Target, gluconokinase: MTRPVEHLVLMGVAGCGKTTAADNLHRALGWPIAEADDFHPAANIAKMSRGVPLTDEDRWPWLTSLRDWMSARAADGIRTIVTCSALKRSYRDLLSEAEGRVFFIHLLADPDELRERMAHREGHFMPPALLPSQFAALEPLDDDEDGVTVVSRPTPEETLDAILAALERA

Starting nanobody, numbered sequentially along the chain: EVQLVESGGRLVRTGGSLRLSCAASGSVSRIADMGWFRQAPGKEREVVALIQRIVDTTWHADFVKGRFTISRDNAKNTVYLQMNSLKPEDTAVYYCAARLYRGDFDYWGQGTQVTVSS

All structures and outcomes described here came from model predictions, and none was measured in an experiment.

Following D104F, the binder–target complex showed impaired predicted binding. In the binder's CDR3, Asp104 had rested against the target's Gly123. Phenylalanine replaced a small, charged group with a nonpolar ring, and the variant could not be placed reliably on the target, which left the cause unclear. The starting design remained the incumbent.

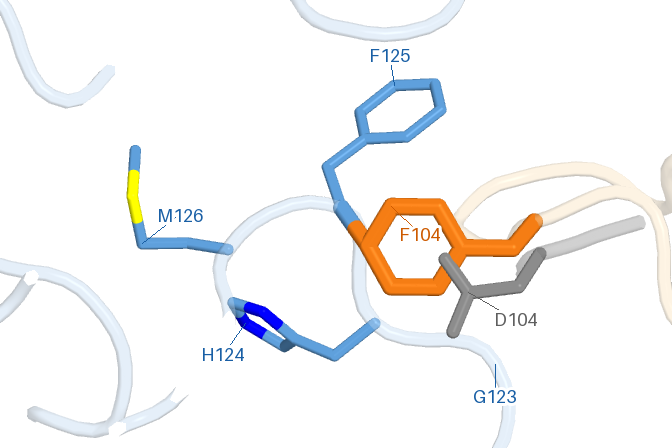
D104F beside the target's Gly123, His124, Phe125 and Met126, with the old side chain in gray, the new one in orange and target residues in blue. Dashes in these pictures mark polar contacts in a single prediction; the text counts only contacts that most of the models share.

Within the binder, the T57N change decreased its predicted affinity for the target. Thr57 in CDR2 had packed against the target's Pro41 and hydrogen-bonded to the backbone of Ala42. Asparagine can also form hydrogen bonds, but it lacks threonine's methyl group and carries its polar atoms farther out, which may have spoiled the fit. No dependable binding arrangement emerged, and the edit was dropped.

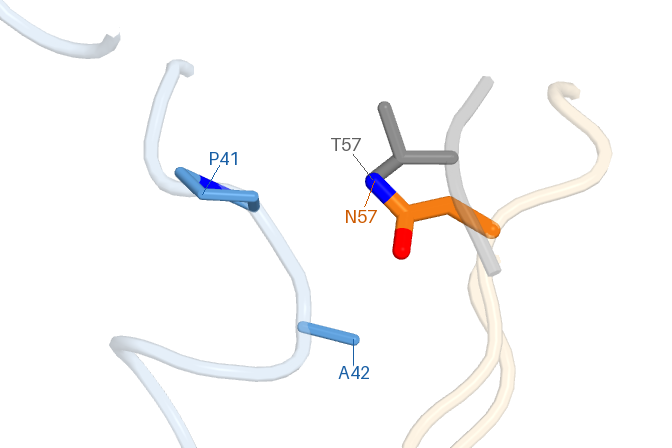
T57N with the target's Pro41 and Ala42.

The likely effect of I54H was that modelled binding got weaker. Ile54 in CDR2 had lain against the target's Asp38, whereas the histidine variant had no well-defined position on the target. Although aspartate is charged, this contact may have depended on the shape of a branched aliphatic chain, which a flat, polar ring would not reproduce. Ile54 stayed.

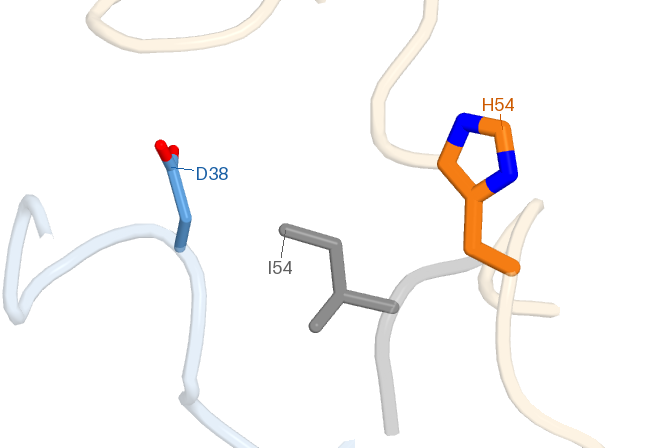
I54H near the target's Asp38, with the variant laid onto the earlier design's pose.

With T58S, the binder was expected to bind less tightly. Thr58 in CDR2 had only grazed the target's Ala42, yet removing its methyl group left the modelled complex uncertain. So slight a contact did not explain the result, though the branched threonine might have helped hold the neighbouring binder residues in place. The edit was not kept.

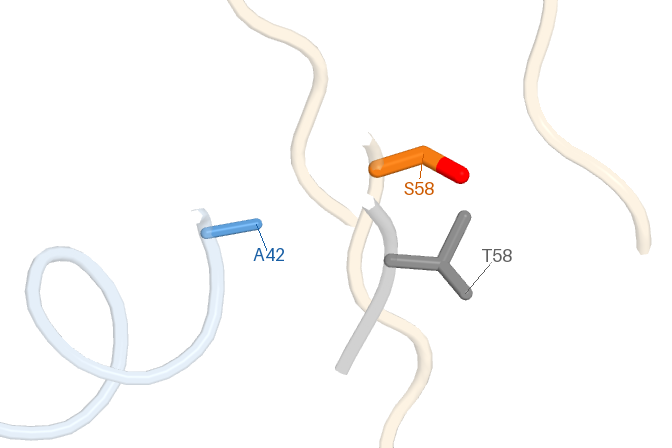
T58S with the target's Ala42.

Following L50Y, the modelled complex showed impaired binding. Leu50 in CDR2 had packed against Ile45 and Ala46, a nonpolar patch on a target helix. Tyrosine brought a longer, rigid ring tipped with a hydroxyl, possibly more than that space could hold. The variant had no trustworthy placement, and the incumbent stood.

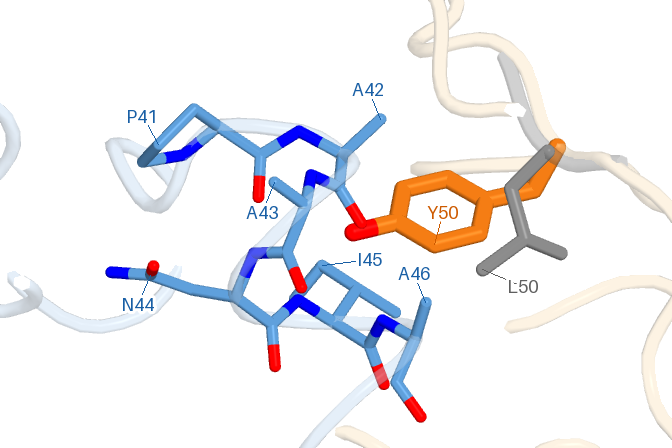
L50Y overlaid on the earlier design's pose, alongside the target's Pro41 through Ala46.

The L50F change lowered the binder's computed affinity for the target. Phenylalanine kept this CDR2 position nonpolar, but leucine's contacts with the target's Ile45 and Ala46 gave way to an uncertain complex. Tyrosine's hydroxyl was therefore unlikely to have been the whole problem, and the patch seemed to suit leucine's shape better than a ring. Leu50 was retained.

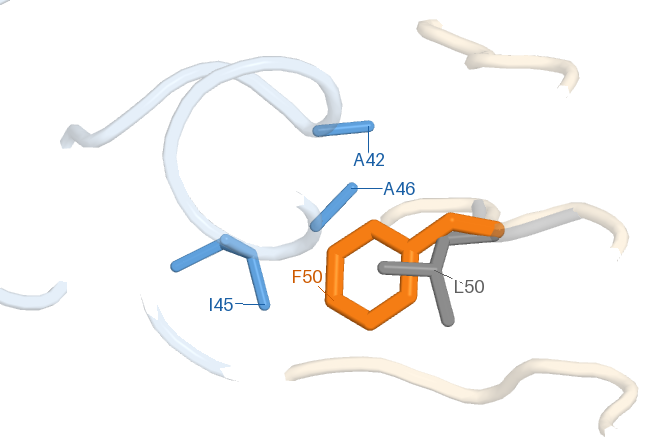
L50F overlaid on the earlier design's pose, with the target's Ala42, Ile45 and Ala46.

The predicted effect of V55M was that binding got weaker. Valine at this CDR2 position had touched the target's Phe39 and Pro41, while the methionine variant could not be positioned with confidence. Both side chains are hydrophobic, so the added length and flexibility may have been a poor trade for valine's compact fit. The edit was discarded.

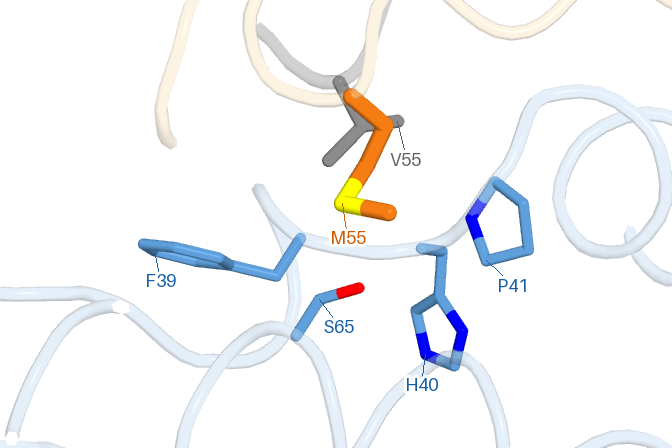
V55M with the target's Phe39, His40, Pro41 and Ser65.

With R99G, the binder was expected to hold the target less tightly. Arg99 in CDR3 had leaned on the target's Phe125. Glycine removed that side chain altogether and gave the backbone more freedom, and either change could have unsettled the loop. The prediction offered no firm arrangement from which to tell them apart, and Arg99 stayed.

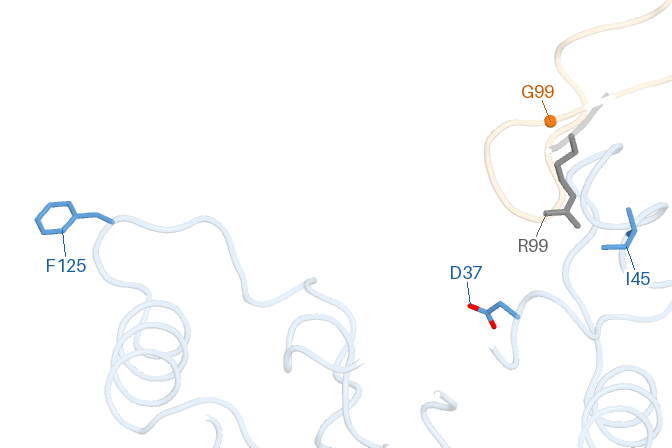
R99G with the target's Asp37, Ile45 and Phe125.

Following T57M, the complex showed poorer computed binding. Methionine had no hydroxyl to reproduce the hydrogen bond from the binder's Thr57 to the backbone of the target's Ala42, and it needed more room beside Pro41. Its own contacts could not be established. As with asparagine, the result suggested that threonine's particular geometry mattered, and the incumbent was unchanged.

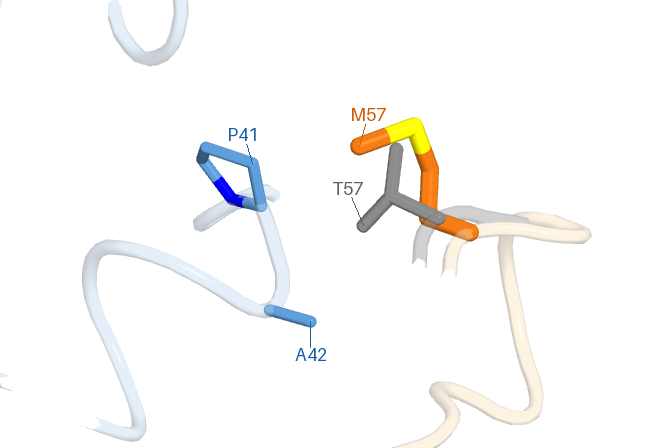
T57M laid onto the earlier design's pose, next to the target's Pro41 and Ala42.

Within the binder, the R102K change decreased its modelled affinity for the target. Arg102 in CDR3 had formed a salt bridge with the target's Asp23 and packed against Thr19 and Glu35. Lysine preserved the positive charge but yielded no reliable complex. Charge alone was apparently not enough, perhaps because arginine's broad guanidinium group reaches farther and donates hydrogen bonds in more directions. Arg102 was kept.

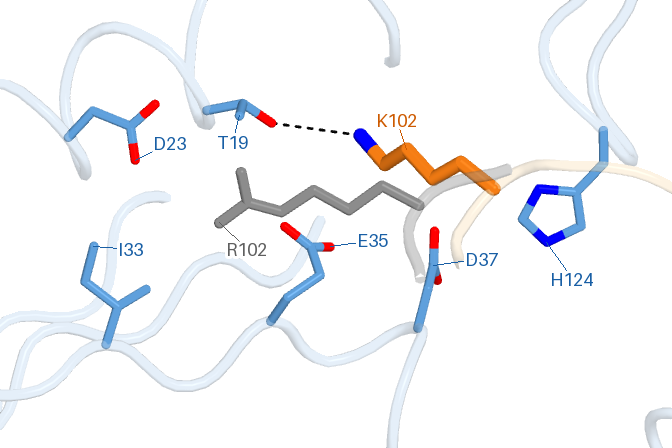
R102K among target residues including Thr19, Asp23, Glu35 and Asp37.

The likely effect of L50Q was weaker predicted binding. Glutamine put a polar amide where the binder's Leu50 had met the target's Ile45 and Ala46, and the variant's placement was left in doubt. Together with the aromatic replacements, this pointed to a preference for a side chain both nonpolar and moderate in size. The edit was set aside.

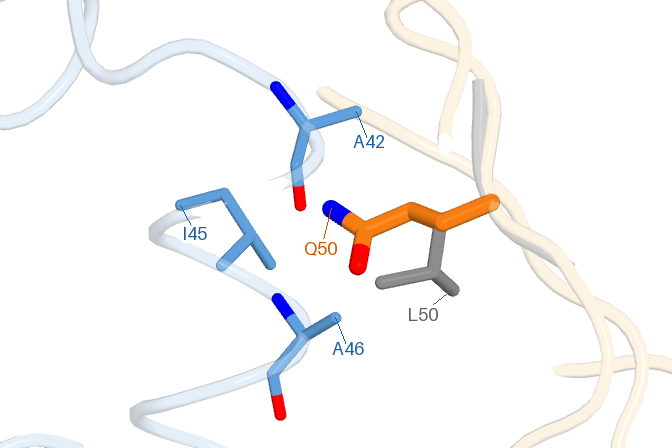
L50Q superimposed on the earlier design's pose, with the target's Ala42, Ile45 and Ala46.

With D33H, the binder was expected to bind less tightly. Asp33 in CDR1 had sat against the target's Ile45. Histidine removed the negative charge and added a bulkier ring, and no convincing bound structure resulted. The contacts did not reveal whether size or charge was responsible, and Asp33 remained.

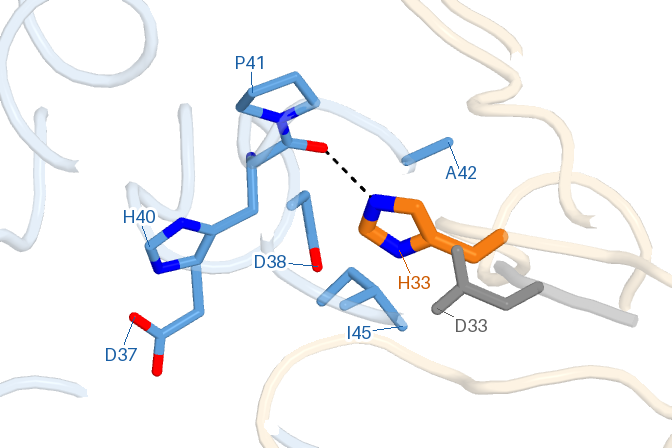
D33H with the target's Asp37, Asp38, His40, Pro41, Ala42 and Ile45.

Following T57L, the binder–target complex showed impaired binding in the prediction. Leucine could in principle have packed against the target's Pro41, but its side chain could not replace threonine's hydrogen bond to the Ala42 backbone, and its actual contacts were unresolved. Asparagine, methionine and leucine had now all fared worse, consistent with this CDR2 site favoring a small residue with a hydroxyl. The starting design was still the incumbent.

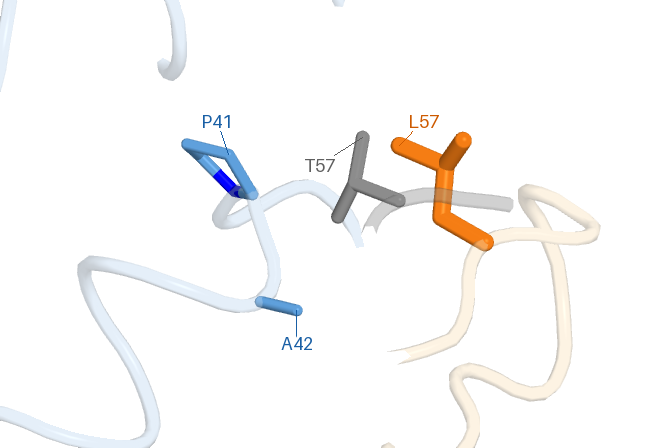
T57L with the target's Pro41 and Ala42.

Within the binder, the A32V change greatly increased its predicted affinity for the target. Ala32 in CDR1 had made no consistent contact, whereas valine reached the target's Asp38 and packed against it. The extra methyl groups probably filled a gap at the interface while adding little flexibility. The A32V variant became the incumbent.

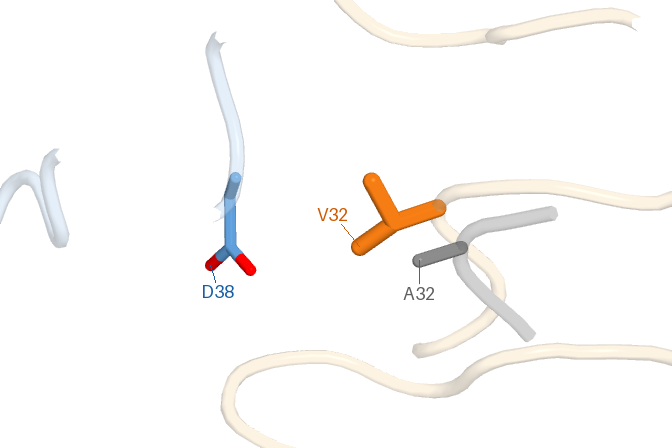
A32V with the target's Asp38.

The computed effect of R102Y was that binding got much weaker. In the incumbent, Arg102 of CDR3 had formed a salt bridge with the target's Asp23, packed against Glu35 and hydrogen-bonded through its own backbone to Asp38. Neutral tyrosine could not supply the salt bridge, and the variant had no credible position on the target. With the lysine result, this suggested that the acidic patch called for both the charge and the shape of arginine. The edit was dropped.

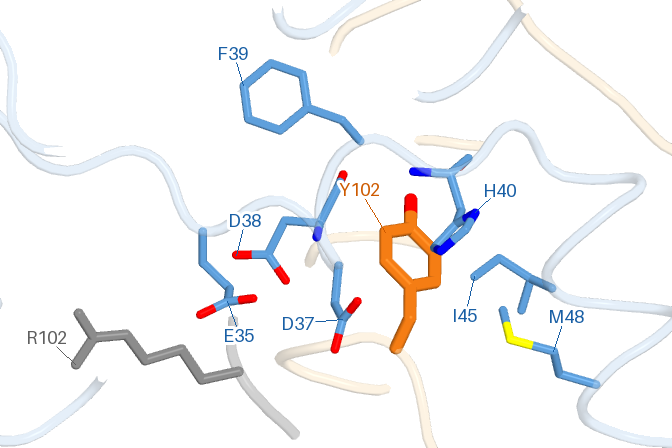
R102Y laid onto the earlier design's pose, near target residues including Glu35, Asp37 and Asp38.

With D33H, this time added to the Val32 incumbent, the binder was expected to bind far less tightly. His33 kept the aspartate's contact with the target's Ile45 and added a hydrogen bond to the backbone of His40. Elsewhere, the binder's Arg102 gained a salt bridge with the target's Glu35. These apparent gains did not explain the loss, a reminder that extra contacts need not make a better design. Histidine had fared worse in both backgrounds, and Asp33 stayed.

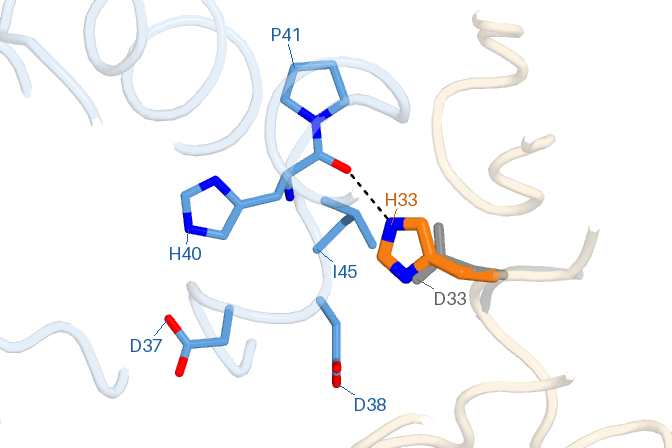
D33H with the target's Asp37, Asp38, His40, Pro41 and Ile45.

Following Y101R, the complex showed improved predicted binding. Tyr101 in CDR3 had packed against the target's Asp38, and arginine kept that contact while adding a salt bridge to the same residue. The rest of the loop adjusted. The binder's Arg99 lost its own salt bridge with Asp38, Arg102 lost its backbone hydrogen bond to Asp38 but gained a salt bridge with the target's Glu35, and Asp104 came to rest against the target's Gly123. On balance, the added positive charge appeared to suit this acidic surface. Y101R was carried forward with A32V.

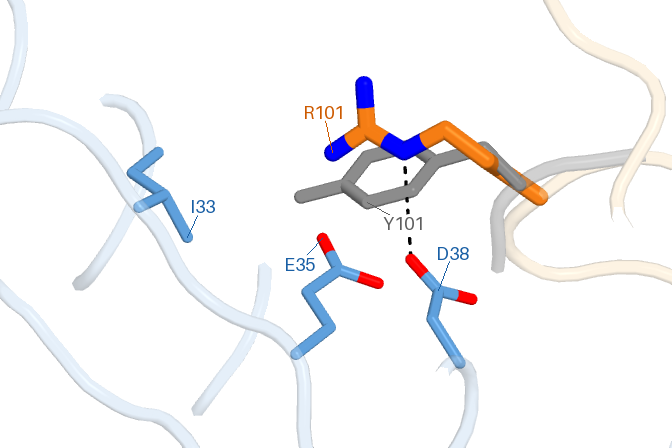
Y101R with the target's Ile33, Glu35 and Asp38.

The D104W change increased the binder's modelled affinity for the target. Asp104 in CDR3 had touched the target's Gly123 and Phe125, with a backbone-to-backbone hydrogen bond to Gly123. Tryptophan gave up Gly123, kept Phe125 and extended across Ile45, Met48 and Ser49 on the target helix. Covering this largely nonpolar surface with a broad indole ring plausibly outweighed the lost hydrogen bond. Phenylalanine had fared worse here, but in the starting design, so the difference could have reflected either the ring itself or the presence of Val32 and Arg101. The edit joined the incumbent.

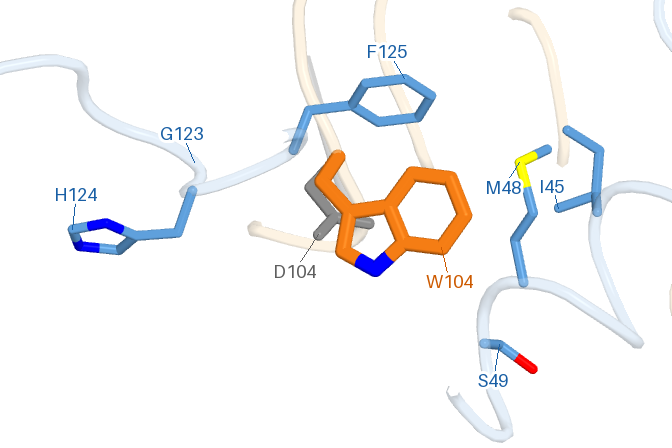
D104W with the target's Ile45, Met48, Ser49, Gly123, His124 and Phe125.

The best design overall was A32V/Y101R/D104W, which had a confidently modelled interface and was predicted to bind far better than the start.

Final sequence: EVQLVESGGRLVRTGGSLRLSCAASGSVSRIVDMGWFRQAPGKEREVVALIQRIVDTTWHADFVKGRFTISRDNAKNTVYLQMNSLKPEDTAVYYCAARLRRGWFDYWGQGTQVTVSS

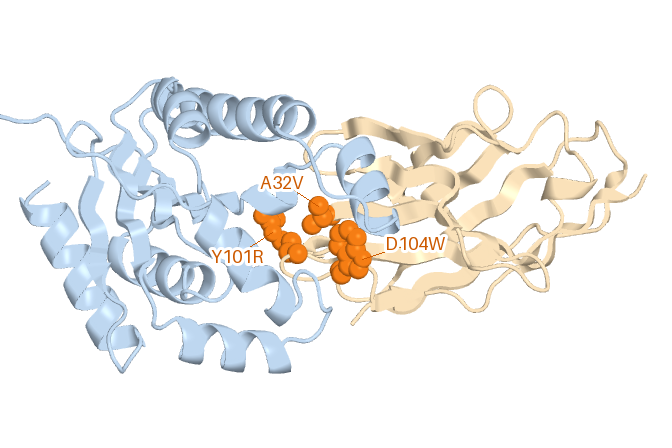
The whole final complex, with the target in pale blue, the binder in pale orange and the A32V/Y101R/D104W side chains as orange spheres.

Taken together, the predictions favored a binder that met the target's acidic residues with arginine. Binder Arg101 paired with target Asp38, Arg102 paired with Asp23 and Glu35, and Arg99 hydrogen-bonded to the backbone of Asp37. Around the target's Asp38 and Phe39, they favored compact, branched nonpolar side chains, supplied by the binder's Val32, Ile54 and Val55.

Along the target's Pro41 to Ser49, the preferred binder residues were threonine at 57 for its bond to the Ala42 backbone, leucine at 50 against Ile45 and Ala46, aspartate at 33 beside Ile45 and, with the other kept edits present, tryptophan at 104 spanning the helix and Phe125. The binder's Val47, Gln52, Trp59 and Phe105 also contacted this region or the adjacent Arg50, but they were never varied.

The predictions argued against aromatic or polar replacements for the binder's Leu50, larger side chains at 55 or 57, histidine at 33 or 54, trimming Thr58 to serine or Arg99 to glycine, and giving up Arg102, even for lysine.